# Fitting a minibinder to an SRPBCC protein

The target is an SRPBCC family protein from Lentilactobacillus, or possibly one domain of it.

Target sequence: MNDKLFTNSVTINAKAAAARQILTNPSQLLKWVPEINAVDQSRDSFTITRSQEALNQVEVIIVELTDSTIIYHSRQGRLNYDLVFTLLESDNHLQIQEELIIDDSETKLPLKLLAPISKHALNVNLINLGRLIEGITMV

Starting binder: MEREEFDEEDDESLEEIKKLAIEYFKLEYGGDLTEEDYEIAEIIIKRAATDEDLQKEILEALREQLEELEEERDEQ

The two are predicted to dock like this:
Amino acid sequence: MNDKLFTNSVTINAKAAAARQILTNPSQLLKWVPEINAVDQSRDSFTITRSQEALNQVEVIIVELTDSTIIYHSRQGRLNYDLVFTLLESDNHLQIQEELIIDDSETKLPLKLLAPISKHALNVNLINLGRLIEGITMV
Amino acid sequence: MEREEFDEEDDESLEEIKKLAIEYFKLEYGGDLTEEDYEIAEIIIKRAATDEDLQKEILEALREQLEELEEERDEQ
Repeated sequence: MNDKLFTNSVTINAKAAAARQILTNPSQLLKWVPEINAVDQSRDSFTITRSQEALNQVEVIIVELTDSTIIYHSRQGRLNYDLVFTLLESDNHLQIQEELIIDDSETKLPLKLLAPISKHALNVNLINLGRLIEGITMV
Repeated sequence: MEREEFDEEDDESLEEIKKLAIEYFKLEYGGDLTEEDYEIAEIIIKRAATDEDLQKEILEALREQLEELEEERDEQ
């Protein structure tokens, strides 16, 4: 069973279409995730290379789309995970929910210790994402 | 003097994180730590060194997890 490890959220002045444009293209990670050094696309999969100090120095992401969510399915790294972005538009505001989902039966990693580290790091990146999307909207 | 206060406080926090992380791994994994466990602990310590707010969050999480593990052990 997949377990939701945590949820982060940011609310920005933007439309869901702008967020979807950024999130459906993992090559954009280079713009809002500072530790990512390279994104190499092969057909529908994206190989992400991070700094050597990262838990997942190399991983492969496949993107799944629904009407209101964008899901990054990460595999081939030290930790497999799903990162679920839910877009909730209200008036002139957009809430982006970011959920990290890990099947704890498939890993021996100390998820209870890694959770606060991952939550903090992902929240910083989520704030950067929000700023990026707002910049596109205001242009 | 005041600059060294910040440096000393950061060093002591990192040492406490290292101590608690090792204790956590020993309790959670029964004391037989692998090379990968030490590598993961090192990643945790390096991440903590980059951000004082993260250091505080990691310390709080480690203390909470150790309390939970002690409670589970006592209930057995």

The site includes a helical stretch of the target (Lys112, Leu113, Leu114, Pro116, Ile117 and His120) and loop residues Glu53, Ala54, Leu55, Arg78, Lys108, Leu109 and Pro110. The binder has 76 residues in three helices, and it starts without a reliable docked position.

Every structure and binding verdict here comes from computation, not experiment. Each round makes two swaps in the binder and is compared with the best design so far.

## The three helices and a loop

Round 1 puts valine in place of Phe25 (helix 1) and glutamine in place of Leu62 (helix 3), neither of which has contacts we can assign yet. Are these swaps expected to increase affinity?

Result: No, a decrease is expected. The binder still has no settled position, so contacts cannot explain it. Both swaps give up hydrophobic bulk, which may matter.

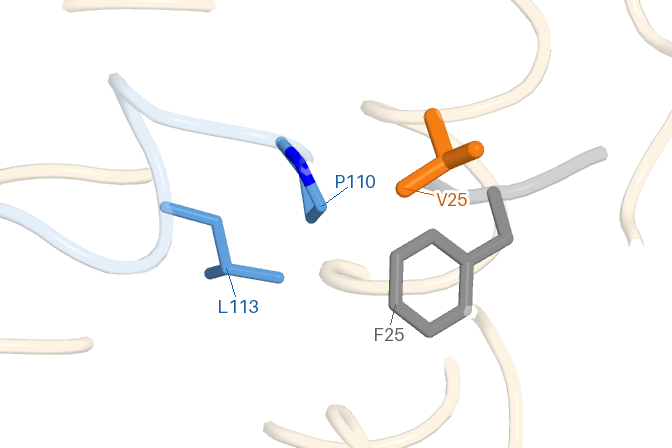
Valine in place of Phe25 near target Pro110 and Leu113, with the old side chain gray, the new one orange and target residues blue. These views use one predicted model apiece and draw its polar contacts as dashes; only those that persist from model to model count as bonds in the text.

Round 2 tries lysine in place of Glu28 (helix 1) and asparagine in place of Asp51 (a loop), again with no known contacts. Does the pair hurt predicted binding?

Result: No, it helps greatly, and both swaps are kept. The binder now docks in a defined position. Lys28 makes no lasting contact and Asn51 only grazes target His120, so their contacts explain little. Removing two negative charges might ease repulsion within this very acidic binder.

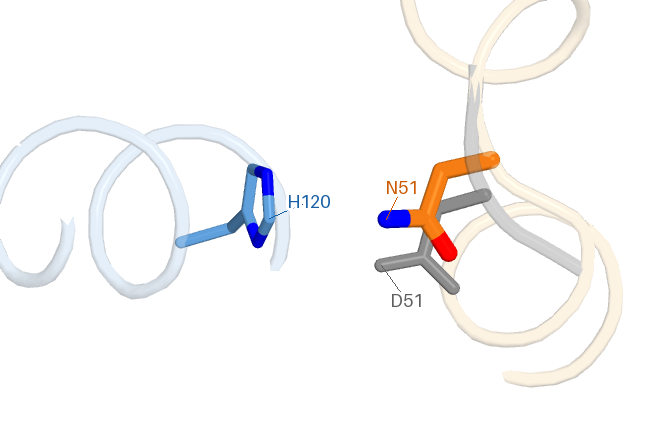
Asparagine in place of Asp51 near target His120, with the old binder laid onto the new pose.

Round 3 brings arginine in place of Asp37 (helix 2), which has no stable target contact, and proline in place of Leu62, which rests against target Leu113. Predicted gain, loss or no change?

Result: A large loss. The docking becomes uncertain again. Proline is the likelier cause, since it disrupts helices and removes a hydrophobic contact, though Arg37 may contribute.

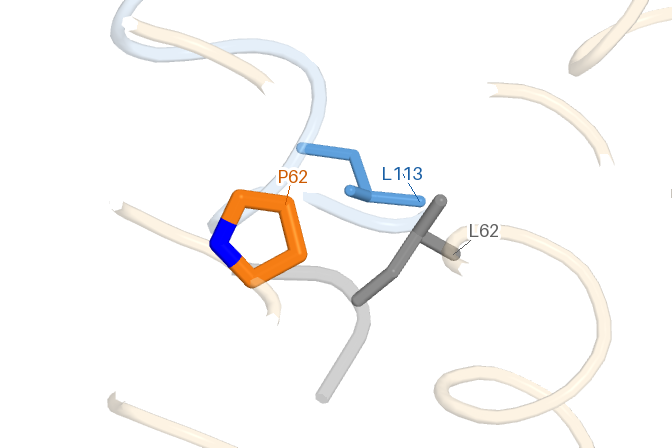
Proline in place of Leu62, with target Leu113.

## Around target Arg78 and Leu113

Round 4 puts tyrosine in place of both Glu39 (helix 2), which forms a salt bridge with target Arg78, and Gln65 (helix 3), which lies against target Lys112. True or false: predicted binding changes very little.

Result: False; it deteriorates. Tyr39 hydrogen-bonds to target Gln57 and the backbone of Gln52 and Ala54, and leans on Arg78. Tyr65 bonds to the target's Lys112 backbone and packs against Lys112 and Leu113. These additions apparently cannot offset losing the salt bridge and the contact between binder Ile40 and Arg78.

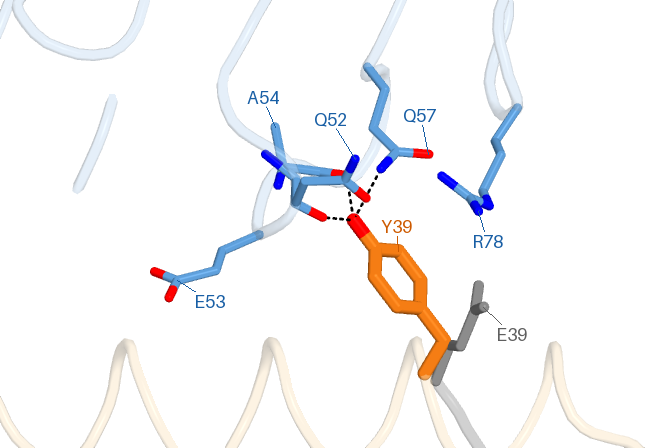
Tyrosine in place of Glu39, with target Gln52, Ala54, Gln57 and Arg78.

In round 5, imagine valine in place of Tyr24 (helix 1), which covers target Pro110 and Leu113, and tyrosine in place of Glu57 (helix 3), which meets target Pro116. How would predicted affinity compare?

Result: Much lower, with no dependable docking. Valine may be too short to cover the hydrophobic patch, or the new tyrosine may crowd Pro116.

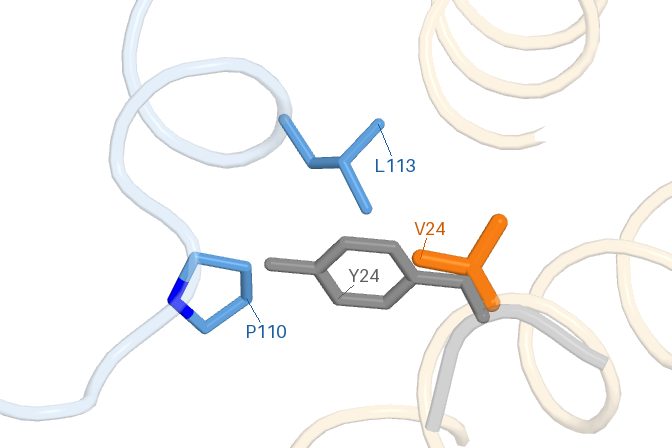
Valine in place of Tyr24, with target Pro110 and Leu113.

Round 6 has leucine in place of Ile44 (helix 2), which touches target Leu113, Leu114 and Ile117, and alanine in place of Glu57, beside target Pro116. Might this variant be expected to bind more poorly?

Result: No, binding should be similar, and the swaps are not kept. Leu44 holds only Leu113, while Ala57 still reaches Pro116, suggesting that contact needs no charge. Binder Gln65 picks up Leu113, while Tyr24, Ile40 and Lys46 lose target Pro110, Arg78 and Glu53 respectively. The contacts alone do not explain the tie.

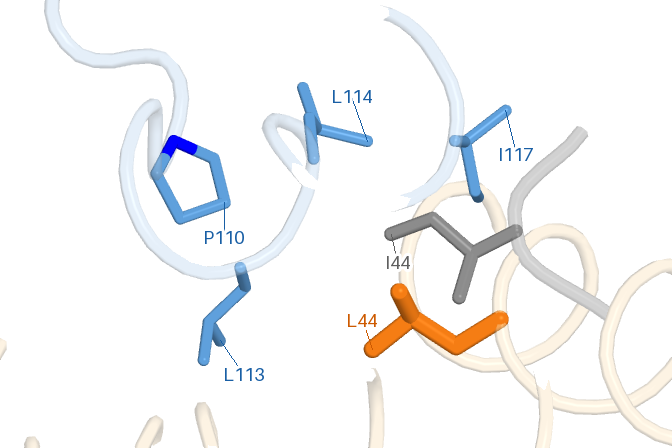
Leucine in place of Ile44, with target Leu113, Leu114 and Ile117.

Round 7 uses glutamine in place of Glu39, the partner of target Arg78, and methionine in place of Leu54 (helix 3), which sits on target Pro116, Ile117 and His120. Is affinity expected to rise?

Result: No, it is expected to fall. Met54 keeps all three neighbors, but Gln39 offers Arg78 only a hydrogen bond. The missing charge is a plausible cause, although methionine's flexibility could also carry a cost.

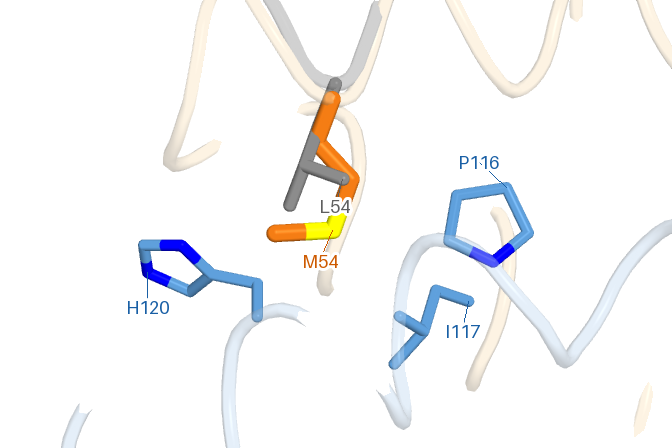
Methionine in place of Leu54, with target Pro116, Ile117 and His120.

## Along the binder's second and third helices

Round 8 places glycine in place of Arg47 (helix 2), which lies on target Ile117, and isoleucine in place of Ala61 (helix 3), which just brushes target Lys112 and Leu113. Does predicted binding suffer?

Result: No, it improves greatly, and this becomes the best design so far. Ile61 packs against Lys112, Leu113 and Pro116, while Gly47 hardly reaches Ile117. Binder Asn51 settles onto target His120 and Ile58 onto Leu113, though Gln65 loosens from Lys112. Isoleucine probably fills a gap, and removing arginine may let the helices sit closer, but neither is tested alone.

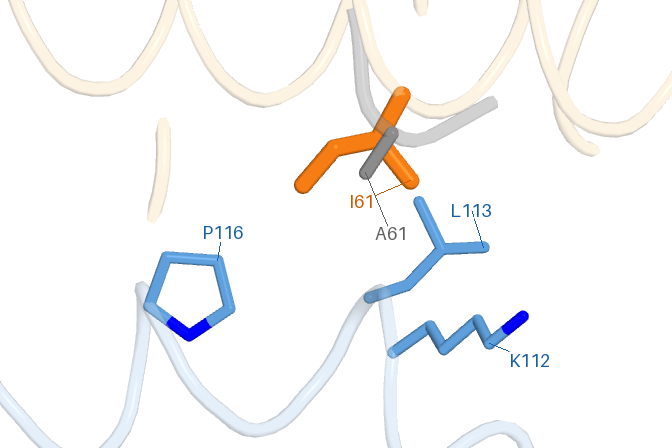
Isoleucine in place of Ala61, with target Lys112, Leu113 and Pro116.

Round 9 tests lysine in place of Arg73 and alanine in place of Asp74, both at the end of helix 3 and without lasting target contacts. Is the prediction a gain, a loss or no change?

Result: No real change, so the previous design stays. The new residues also remain clear of the target, which likely explains the tolerance.

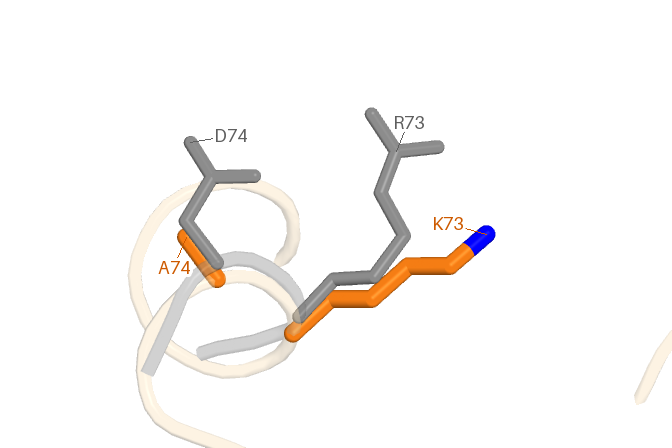
Lysine in place of Arg73 and alanine in place of Asp74, with no target residue close enough to draw.

Round 10 has tryptophan in place of Ile58 (helix 3), which contacts target Leu113 and Ile117, and asparagine in place of Ile61, which contacts target Lys112, Leu113 and Pro116. True or false: modelled binding hardly moves.

Result: False; it drops sharply. Trp58 adds Pro116 and a hydrogen bond to the Leu113 backbone, but Asn61 only skims its three partners. Binder Ile40 loses target Pro110, and Glu57 loses Pro116. Polar asparagine probably suits this greasy surface poorly, and the bulky tryptophan may wedge the proteins apart.

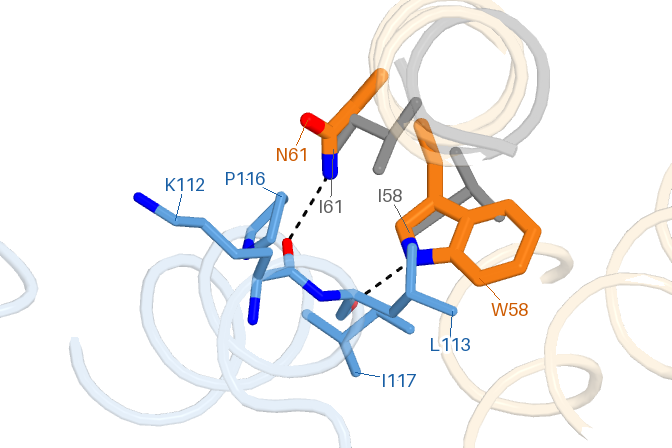
Tryptophan in place of Ile58 and asparagine in place of Ile61, with target Lys112, Leu113, Pro116 and Ile117.

For round 11, picture glutamate in place of Gln65, now only grazing target Lys112, and lysine in place of the non-contacting Arg73. Where would predicted affinity land?

Result: Roughly unchanged, and neither swap is kept. Glu65 forms a salt bridge with Lys112, Lys73 stays clear, and binder Ile61 slips off target Pro116. A bridge at the rim competes with water, so it may add little.

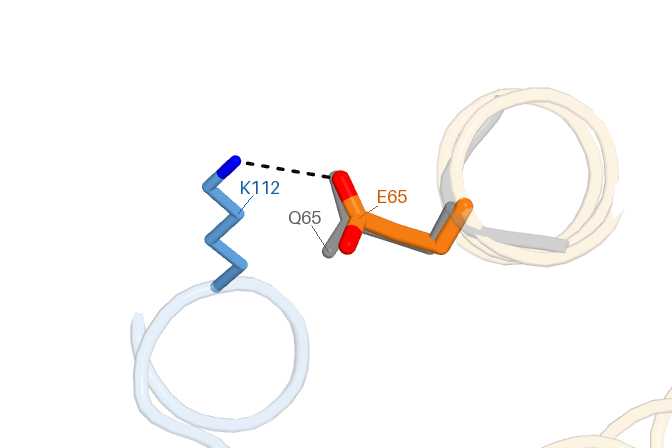
Glutamate in place of Gln65, with target Lys112.

## Target His120 and the hydrophobic patch

Round 12 introduces arginine in place of Thr50 (helix 2) and tyrosine in place of Gln65. The old residues lightly touch target His120 and Lys112, respectively. Might poorer binding be expected?

Result: Yes, much poorer. Neither new side chain holds a contact, and binder Ile61 loses target Pro116. That contact also vanishes in round 11 without harm, so the contacts leave this drop largely unexplained.

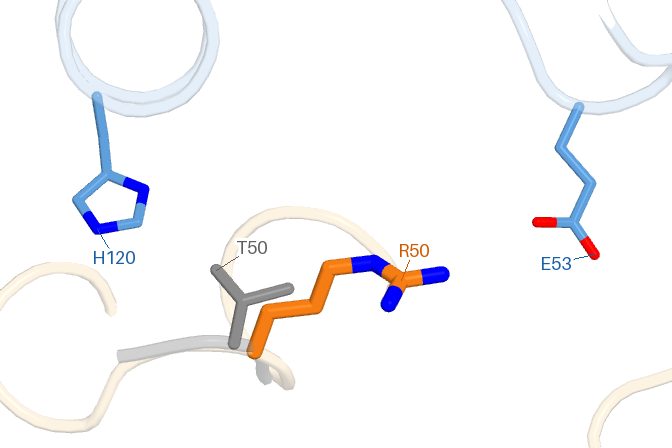
Arginine in place of Thr50, with target Glu53 and His120.

Round 13 tries phenylalanine in place of Asn51, which rests on target His120, and methionine in place of Ile58, which rests on target Leu113 and Ile117. Is an increase in affinity expected?

Result: No, about the same affinity is expected, and the swaps are set aside. Phe51 spans target Ile117, His120 and Ala121, while Met58 adds Pro116 to the old contacts. Both positions seem to accept these hydrophobic residues without needing the extra reach.

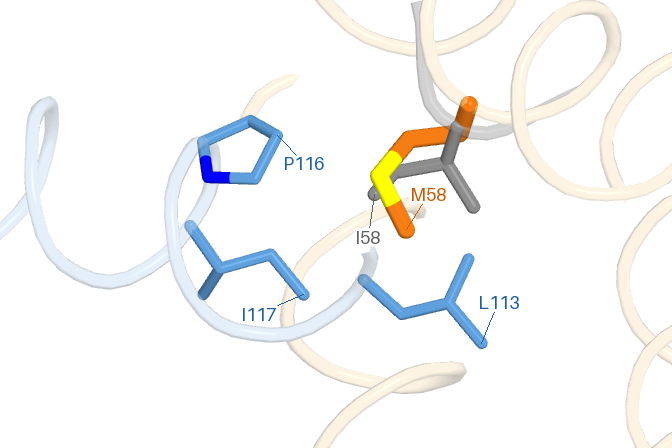
Methionine in place of Ile58, with target Leu113, Pro116 and Ile117.

Round 14 puts phenylalanine in place of Tyr24, now lying on target Leu113, and methionine in place of Gly47, which scarcely meets target Ile117. Do they harm predicted binding?

Result: Yes, badly. Phe24 shifts from Leu113 to target Pro110, Met47 presses on target Ile117 and Ala121, and binder Ile61 loses target Lys112. Refilling position 47 may prevent a close fit, as arginine perhaps did, though the missing tyrosine hydroxyl could matter too.

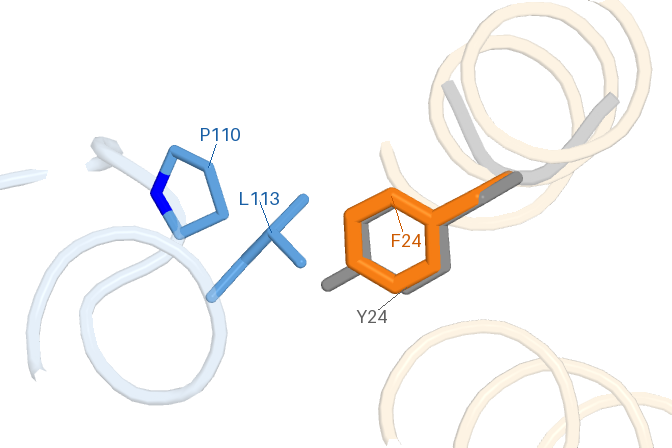
Phenylalanine in place of Tyr24, with target Pro110 and Leu113.

Round 15 pairs isoleucine in place of Tyr24, a partner of target Leu113, with glutamine in place of Thr50, at the fringe of target His120. Gain, loss or no change in modelled binding?

Result: Loss. Neither replacement keeps a stable target contact. Every swap of Tyr24 has come with a setback, hinting that tyrosine fits especially well, though each had a companion swap.

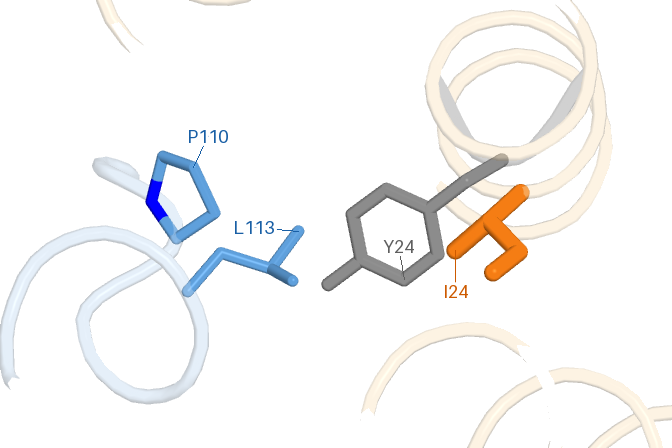
Isoleucine in place of Tyr24, with target Pro110 and Leu113.

## The target's loops

Round 16 has asparagine in place of Phe25, which packs against target Pro110, and glutamine in place of Ile43 (helix 2), which packs against target Leu55. True or false: predicted binding stays much the same.

Result: False; it worsens greatly, and the docking is no longer reliable. Two hydrophobic contacts are handed to polar amides, which probably costs both buried surface and stability of the binder's fold.

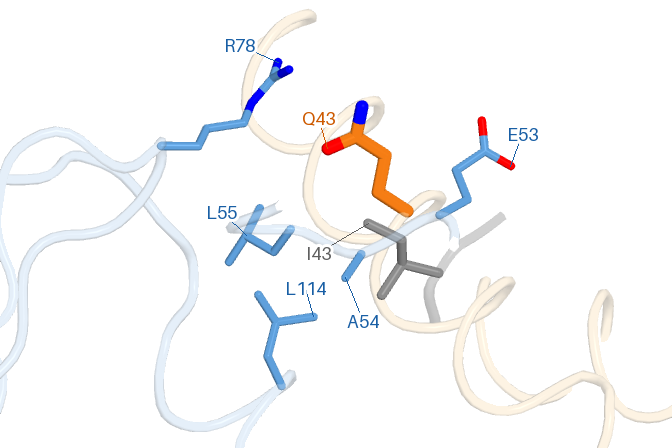
Glutamine in place of Ile43, with target Glu53, Ala54, Leu55, Arg78 and Leu114.

In round 17, consider tryptophan in place of Glu39, which pairs with target Arg78, and aspartate in place of Ile40 (helix 2), which touches target Arg78, Leu109 and Pro110. How would computed affinity compare?

Result: Lower. Asp40 takes over the salt bridge but gives up the packing, and Trp39 leans on target Glu53. Binder Ile44 and Ile61 lose target Leu114 and Lys112, respectively. Relocating the charge seems not to repay the lost hydrophobic contacts.

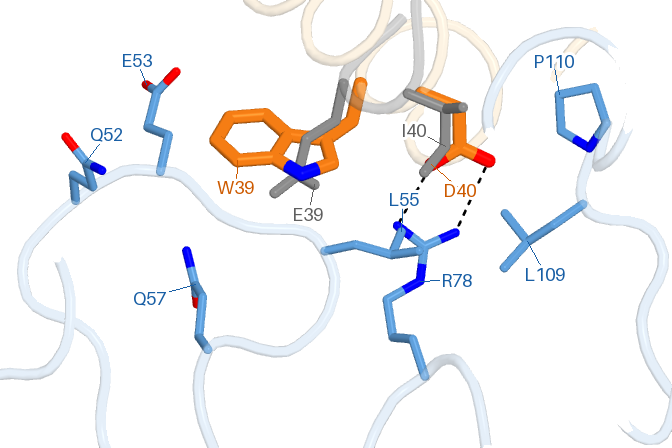
Tryptophan in place of Glu39 and aspartate in place of Ile40, with target Glu53, Arg78, Leu109 and Pro110.

Round 18 uses arginine in place of Lys18 (helix 1), which has no lasting target contact, and aspartate in place of Glu39, the partner of target Arg78. Should we expect weaker binding?

Result: No, it should be similar, and the swaps are not kept. Arg18 stays clear, Asp39 only just reaches Arg78, and binder Ile61 loses target Pro116. Since the uncharged replacements at 39 all came with losses, nearby negative charge may matter more than a tight salt bridge.

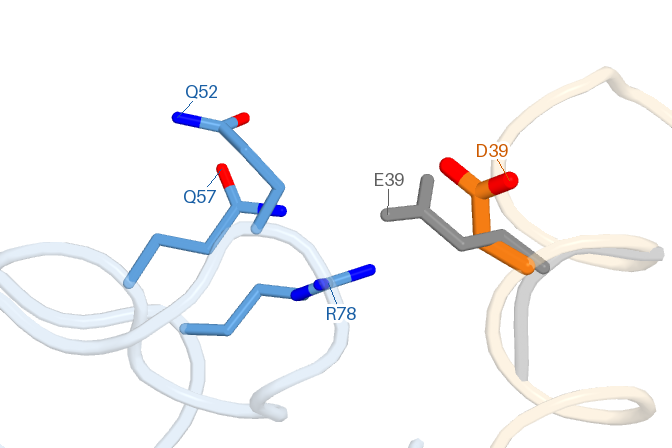
Aspartate in place of Glu39, with target Gln52, Gln57 and Arg78.

## What this target wants

The best design overall comes from round 8 and carries Lys28, Gly47, Asn51 and Ile61. It docks confidently and is predicted to bind far better than the start.

Final binder: MEREEFDEEDDESLEEIKKLAIEYFKLKYGGDLTEEDYEIAEIIIKGAATNEDLQKEILEILREQLEELEEERDEQ

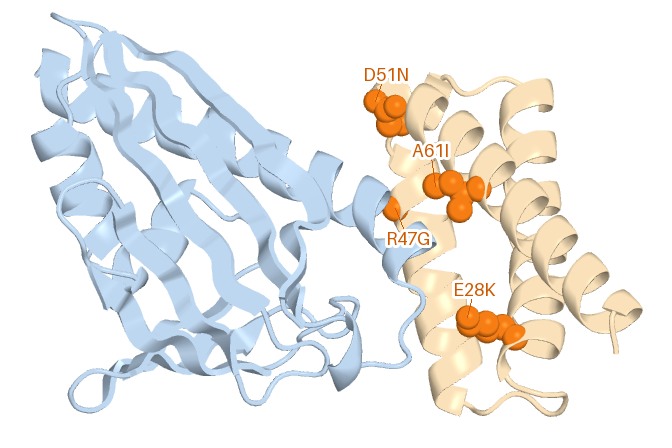
The whole final complex, with the target pale blue, the binder pale orange and side chains that differ from the start as orange spheres.

The predictions favor hydrophobic cover centered on target Leu113, supplied by binder Tyr24, Ile44, Ile58, Ile61 and Leu62. Binder Leu54 and Glu57 extend it over target Pro116, with Leu54 and Asn51 reaching His120. On the target's loops, binder Phe25 and Ile40 meet Pro110, Ile43 meets Leu55, and Tyr29 hydrogen-bonds to the Lys108 backbone. Binder Glu36 and Glu39 form salt bridges with target Arg78.

Because swaps come in pairs, single-position advice is inference. The modelling favors tyrosine at binder position 24, an acid at 39, minimal bulk at 47 and medium-sized hydrophobic side chains at 58 and 61, with latitude at 18, 73 and 74. It disfavors polar residues at 25, 40, 43, 61 and 62, proline at 62, longer side chains at 50 and tyrosine at 65.